Scientist: The target is the putative transcriptional regulator ycf27 from Actinomycetota: MSEAPVADTPTVLVVDDEEDLRDIMRRMLERKGYAALTAGDPDEAISVCRDHPGVIDVLVTDLTLPGGKSGGELAGTVIKMRPGTGVVFISGLPKDIAVTKGLVGDDALLVKKPFTADALLEALKRVLRDEAERDDPPPN

The starting antibody Fv is: VH: EVQLVQSGAEVKKPGSSVKVSCKASGYTSIKTFTHWVRQAPGQGLEWIGEISSYVNLENYNQKFKDRATLTVDKSTSTAYMELSSLRSEDTAVYYCARPSPFLSSAQILDIWGQGTLVTVSS VL: DIQMTQSPSSVSASVGDRVTITCKASQGISNDLAWYQQKPGKSPKLLIYAANNLQSGVPSRFSDSGSGTDFTLTISSLQPEDFATYFCQQYYSNVLTFGGGTKVEIK

Folding the sequences together gives this model.
């Protein structure tokens, strides 16, 4: 008995101004069964969000981006456009410091640079689990 | 079901400030945006701004940028809108509003508070 | 800011009438428009968004049409509970703007 094809692949939008890191993350995601979209700056990321016909399950964004916008500002715009999109931040700062500096909120999921592939993939699994629970709220 | 309950009506003198509260109850998303909208007597709706504590974002209508301050107290699930340097033209019903988590945009205002009348008179 | 021009400002109608309200944006807003109903002394209530996505509990006599800059709300057969003020709102930009409102009154 042949298996039916898998209908959905999680789609991740990766935003980072550093081309080499962006490409590394894209390949890592694709190897693990994610579809990857990429952007080098906030304006490109917003264009992807406006134009992409399917679901974007997760935004992965560096907190530091070109053009004067922070990754937090980008994430806010993306969430407004696509409320179901989970967010993972990447930063050279520990979360406590990023929160204290006002770069992200207290509940944000942040992966500190340098990071392993396992750390990024665990963050993705966590945010995807959290979004699935939001879309199917608990009984009561 | 999310309910937004706002603080009671206020009478203020010109030049003073007002701080309106908006308490959320029921199921809420940590990624939600709280919007503030006002309506002067017999007039239309005017967006003041929005706030999300998740991404630490505040966005204001340019008209209010220098006088309005939006804050959130996550421990009490309460949003606040403070408007300073009040004038008689600021007399209005002030609403808080939120998108439902199931809508296609966080800027579609599905859940509204009951409104808070602020009267500015000498 | 995207200006929303709504017409007419008021309409007198009878129960059973078809009522049409228009909303025009000062620039293209794709389908990023919502319609609200407001009764005296009450908060606005979301009716429709993004071209005929009726909010739960909204009767099917409400519909909208249009895209880009020109939008129309239609009430196919006016009921007594539909006498209210109606507002359009664009959500294309980060700065939300509303139309001036249309009051639907009993003739």
């Amino acid at each position: 008995m042949s298996e039916a094809p898998v209908a959905d692949t999680p789609t991740v939008l990766v935003v980072d101004d550093e081309e080499d890191l962006r490409d590394i993350m894209r390949r890592m995601l694709e190897r693990k069964g994610y579809a990857a979209l990429t952007a080098g700056d906030p304006d490109e990321a917003i264009s992807v969000c406006r134009d992409h016909p399917g679901v974007i399950d997760v935004l992965v964004t560096d907190l530091t981006l070109p053009g004067g916008k922070s990754g937090g500002e980008l994430a806010g715009t993306v969430i407004k456009m696509r409320p179901g999109t989970g967010v993972v931040f990447i930063s050279g700062l520990p979360k406590d410091i990023a929160v204290t500096k006002g770069l992200v909120g207290d509940d944000a999921l942040l992966v500190k640079k340098p990071f392993t592939a396992d750390a990024l993939l665990e963050a993705l699994k966590r945010v995807l689990r959290d979004e699935a629970e939001r879309d199917d709220p608990p009984p009561n | 079901e999310v309910q937004l309950v706002q603080s009671g009506a206020e009478v203020k003198k010109p030049g003073s400030s007002v701080k309106v509260s908006c308490k959320a109850s029921g199921y809420t998303s940590i990624k939600t945006f709280t919007h503030w909208v006002r309506q002067a007597p017999g007039q239309g709706l005017e967006w003041i701004g929005e706030i999300s504590s998740y991404v630490n974002l505040e966005n204001y209508n340019q008209k209010f940028k220098d006088r309005a301050t939006l804050t959130v107290d996550k421990s009490t699930s309460t949003a606040y809108m403070e408007l300073s340097s009040l004038r008689s033209e600021d007399t209005a019903v002030y609403y808080c509003a939120r998108p439902s988590p199931f809508l296609s945009s966080a800027q579609i205002l599905d859940i509204w508070g009951q409104g808070t009348l602020v009267t500015v008179s000498s | 800011d995207i200006q929303m021009t709504q017409s007419p400002s008021s309409v007198s109608a009878s129960v059973g009438d078809r009522v049409t309200i228009t909303c025009k944006a000062s620039q293209g807003i794709s389908n990023d428009l919502a319609w609200y109903q407001q009764k005296p002394g009450k908060s606005p209530k979301l009716l429709i968004y993004a071209a005929n996505n009726l909010q739960s509990g909204v009767p099917s006599r409400f519909s909208d049409s249009g895209s880009g800059t020109d939008f129309t709300l239609t009430i196919s057969s006016l009921q007594p509970e539909d006498f209210a003020t109606y507002f359009c709102q664009q959500y294309y930009s980060n700065v939300l703007t509303f139309g001036g409102g249309t009051k639907v009154e009993i003739k």

Where do they meet?

Colleague: With each chain numbered sequentially, heavy-chain F33, E50, A106 and Q107 and light-chain N94 surround target K80. Heavy-chain Y54 and N56 lie along target G102 to A108, and heavy-chain F102 reaches the target's acidic, proline-rich tail. All structures and binding changes here are computational predictions, not observations.

Scientist: What does heavy-chain N to Q at position 56 do?

Colleague: It is predicted to impair binding sharply. N56 hydrogen-bonds to the backbone of target G102 and rests against V104. Glutamine may be too long, though this mutant cannot be placed reliably.

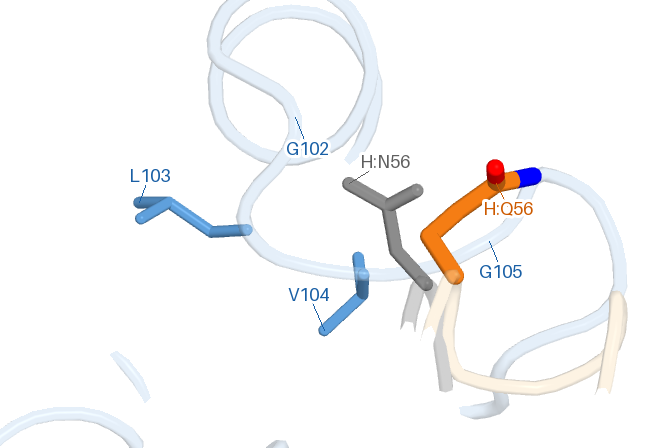
Heavy-chain N to Q at position 56, old side chain gray and new orange, with target G102 to G105 in blue. Each close-up shows one of several predicted models, with close polar atoms joined by dashes; the text goes by what most predictions agree on, which may be fewer bonds.

Scientist: And heavy-chain S to P at position 53, N to E at 56 and S to I at 104?

Colleague: Predicted binding is greatly impaired. Both serines only graze the target, so replacing N56 is a suspect, but no dependable structure emerges.

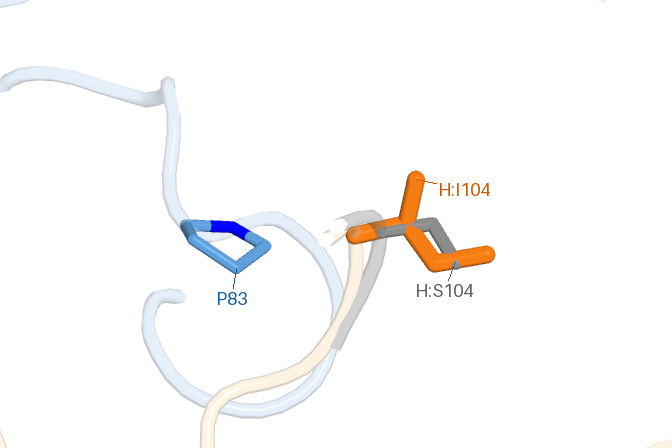
Heavy-chain S to I at position 104 near target P83, overlaid on the parent's pose.

Scientist: Heavy-chain P to K at position 101?

Colleague: That is predicted to improve binding, and becomes the parent sequence. Proline makes no lasting contact. Lysine hydrogen-bonds to the target backbone at G84, E131, A132 and R134 and forms a salt bridge with D136. Its positive charge and backbone NH probably suit this acidic region.

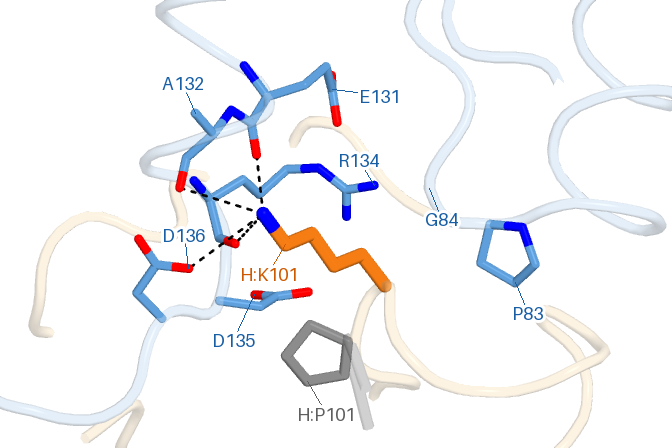
Heavy-chain P to K at position 101, with target G84, E131, R134 and D136.

Scientist: Heavy-chain F to Y at position 102?

Colleague: Predicted binding is essentially unchanged, so the parent stays. Packing shifts from target D135 to D136 through P139, apparently an even trade.

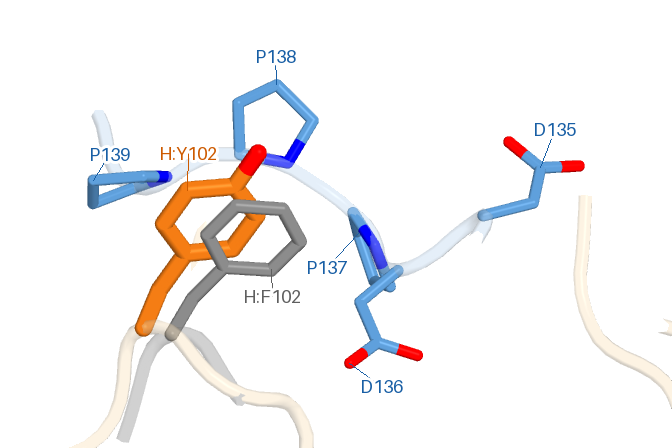
Heavy-chain F to Y at position 102, with target D135 to P139.

Scientist: What about heavy-chain K to P at position 101, L to I at 103 and S to G at 104?

Colleague: These swaps are predicted to impair binding severely, leaving the pose uncertain. L103 and S104 only brush target P83, so losing lysine's hydrogen bonds plausibly contributes.

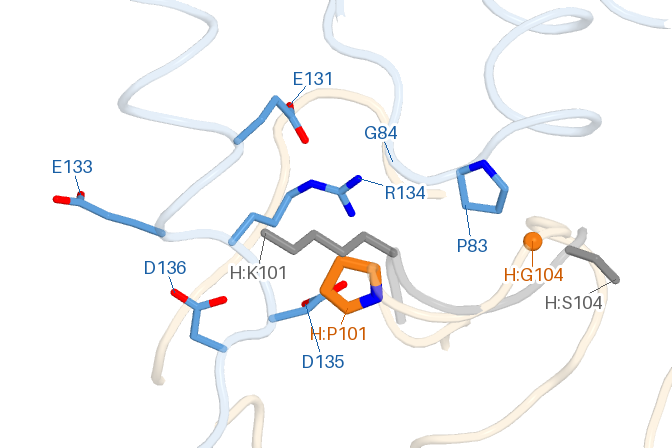
Heavy-chain K to P at position 101 and S to G at 104, overlaid on the parent's pose near target P83, G84 and R134.

Scientist: Heavy-chain E to F at position 50 with K to N at 101?

Colleague: A large impairment is predicted, without a trustworthy pose. The swaps remove the charges pairing with target K80 and D136, and either loss could matter.

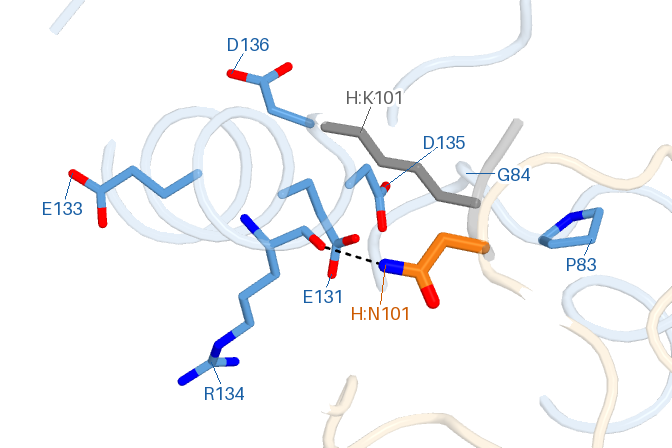
Heavy-chain K to N at position 101, with target G84, E131 and D136.

Scientist: Heavy-chain F to W at position 33, S to N at 52 and S to N at 100?

Colleague: This mutant is predicted to improve binding greatly and becomes the parent sequence. W33 keeps phenylalanine's packing against target I79 and K80, and its ring NH offers a hydrogen bond to G76's backbone. N52 grazes target I79, while position 100 trades packing on target D135 for a bond to P137's backbone. No swap alone can be credited.

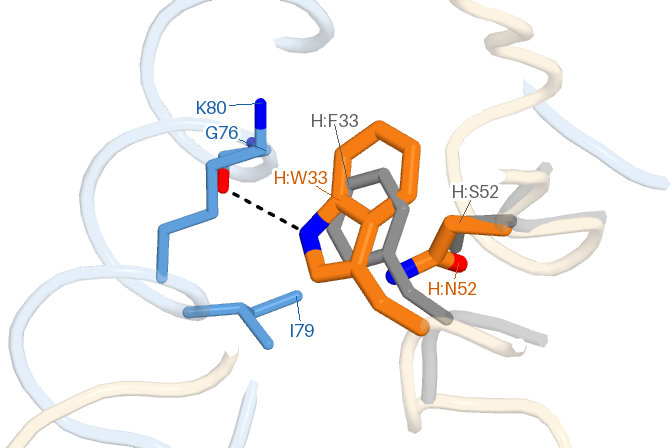
Heavy-chain F to W at position 33 and S to N at 52, with target G76, I79 and K80.

Scientist: Heavy-chain N to Y at position 56 with S to L at 105?

Colleague: They are predicted to impair binding badly, and no convincing complex results. S105 hardly meets the target, whereas N56 bonds to target G102, again suggesting that a small amide fits there.

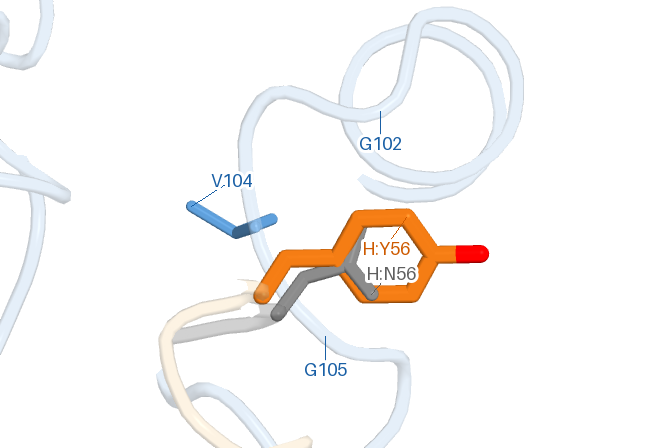
Heavy-chain N to Y at position 56, with target G102, V104 and G105.

Scientist: How about heavy-chain S to D at position 29, N to L at 52 and A to Y at 106?

Colleague: Predicted binding is strongly impaired. D29 adds a salt bridge to target R134 and L52 remains peripheral, but Y106 loses alanine's backbone hydrogen bond with target K80. Its bulk may displace the loop.

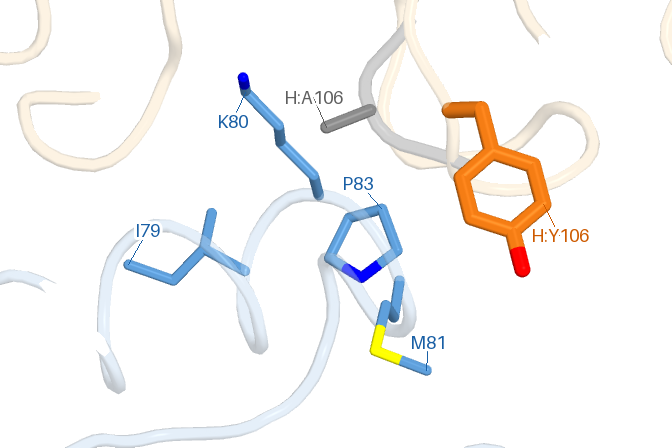
Heavy-chain A to Y at position 106, with target I79, K80, M81 and P83.

Scientist: Heavy-chain K to H at position 101 with F to L at 102?

Colleague: The pair is predicted to impair binding. Histidine bonds to target D135 but loses lysine's bonds to G84, E131 and R134. Leucine gives up phenylalanine's packing along target D136 to P139.

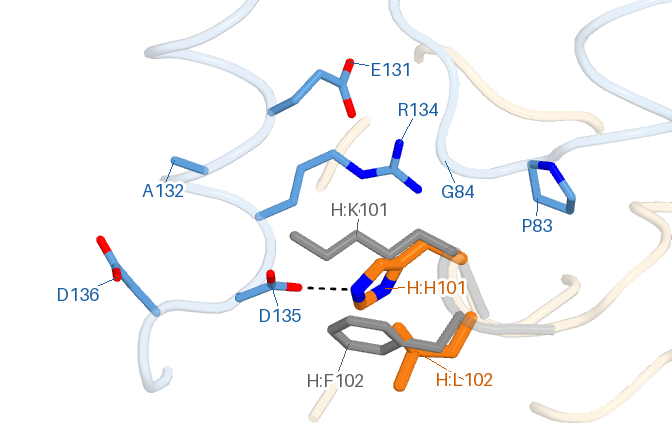
Heavy-chain K to H at position 101 and F to L at 102, with target G84, E131 and R134 to D136.

Scientist: Heavy-chain Y to K at position 27 with S to W at 105?

Colleague: The prediction is severely impaired binding. Position 27 loses its packing on target E133 and R134 and its backbone bond with D135. W105 gains contact with target M81, but neighbouring heavy-chain A106 releases target K80, perhaps through crowding.

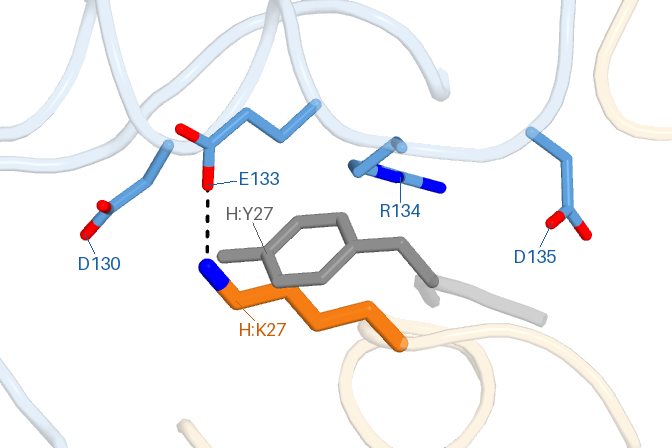
Heavy-chain Y to K at position 27, with target D130 and E133 to D135.

Scientist: And heavy-chain W to F at position 33 with N to S at 100?

Colleague: Reverting both is predicted to impair binding. Both positions still touch the target, but the bonds to its G76 and P137 backbones disappear. Since heavy-chain N52 stays, at least one of W33 and N100 appears to matter.

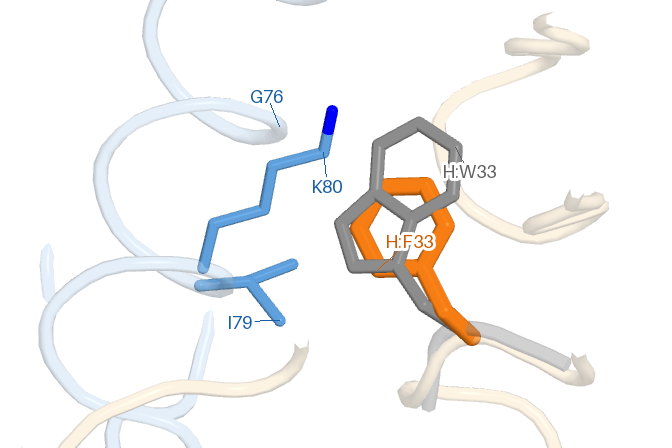
Heavy-chain W to F at position 33, with target G76, I79 and K80.

Scientist: Heavy-chain K to I at position 101?

Colleague: That swap is predicted to impair binding. Isoleucine keeps the backbone bonds with target G84 and D136 but loses those to E131 and R134, suggesting that lysine's amino group itself contributes.

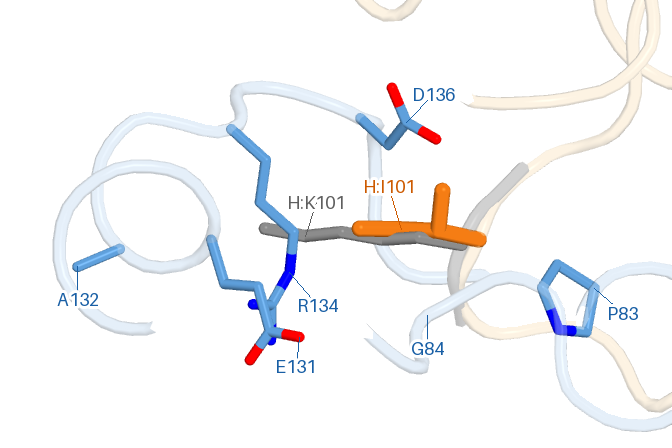
Heavy-chain K to I at position 101, with target G84, E131, R134 and D136.

Scientist: Heavy-chain P to S at position 99 with Q to N at 107?

Colleague: Together they are predicted to improve binding, and both join the parent sequence. Where glutamine only skims target K80, the shorter asparagine packs against it and hydrogen-bonds, although light-chain N94 loses its own bond there. Position 99 stays marginal, but heavy-chain R98 gains a salt bridge with target D136, so either swap may help.

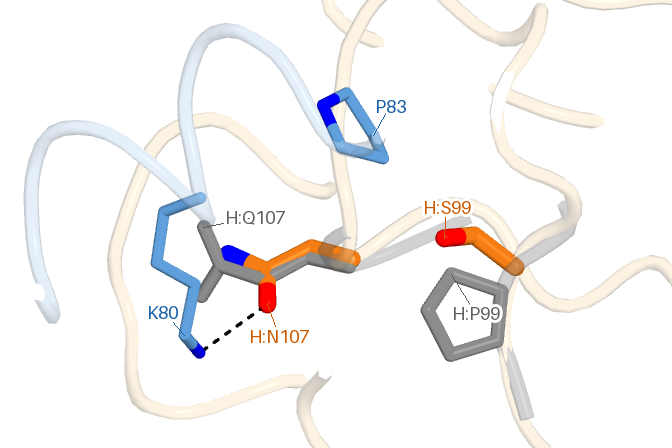
Heavy-chain Q to N at position 107 and P to S at 99, with target K80 and P83.

Scientist: Heavy-chain T to E at position 32 with N to D at 100?

Colleague: Predicted binding is impaired. E32 gains a salt bridge with target R134, but heavy-chain positions 98 and 100 lose their hold on target D136. The acidic tail may repel the added negative charge.

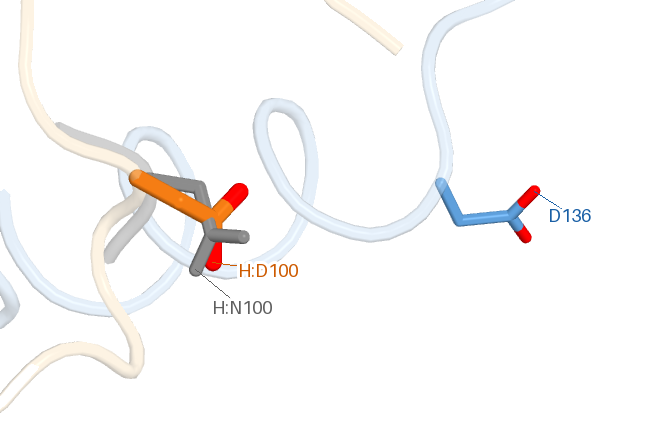
Heavy-chain N to D at position 100, with target D136.

Scientist: Which design is best overall?

Colleague: The one carrying heavy-chain W33, N52, S99, N100, K101 and N107, predicted to improve binding greatly over the start: VH: EVQLVQSGAEVKKPGSSVKVSCKASGYTSIKTWTHWVRQAPGQGLEWIGEINSYVNLENYNQKFKDRATLTVDKSTSTAYMELSSLRSEDTAVYYCARSNKFLSSANILDIWGQGTLVTVSS VL: DIQMTQSPSSVSASVGDRVTITCKASQGISNDLAWYQQKPGKSPKLLIYAANNLQSGVPSRFSDSGSGTDFTLTISSLQPEDFATYFCQQYYSNVLTFGGGTKVEIK

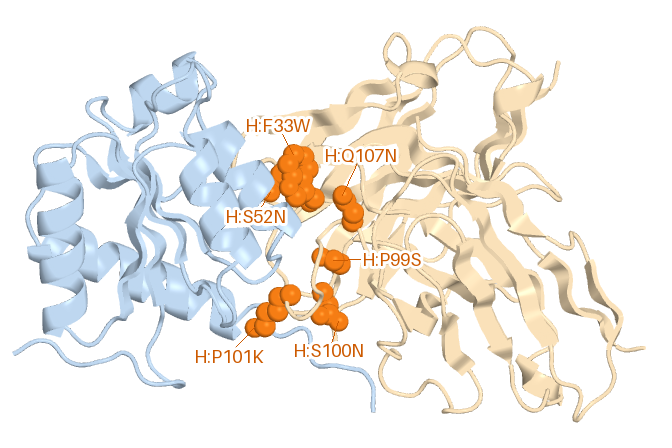
The final complex, target pale blue and binder pale orange, with side chains changed from the start as orange spheres.

Scientist: So what does this target want?

Colleague: The predictions favor heavy-chain hydrogen-bond donors facing target backbone: tryptophan at 33 for G76, asparagine at 56 for G102, and lysine at 101 for E131 and R134. Single swaps support the latter two. They also favor surrounding target K80 with the heavy chain's acidic E50, small A106 and short, polar N107. Heavy-chain aromatics supply packing, Y27 and F102 along the tail and the untested Y54 against target V87 and F89.

They disfavor replacing heavy-chain N56 or K101 and, less certainly because those swaps come in combinations, bulk at 105 or 106, losing E50 or Y27, and adding acids near the target's tail.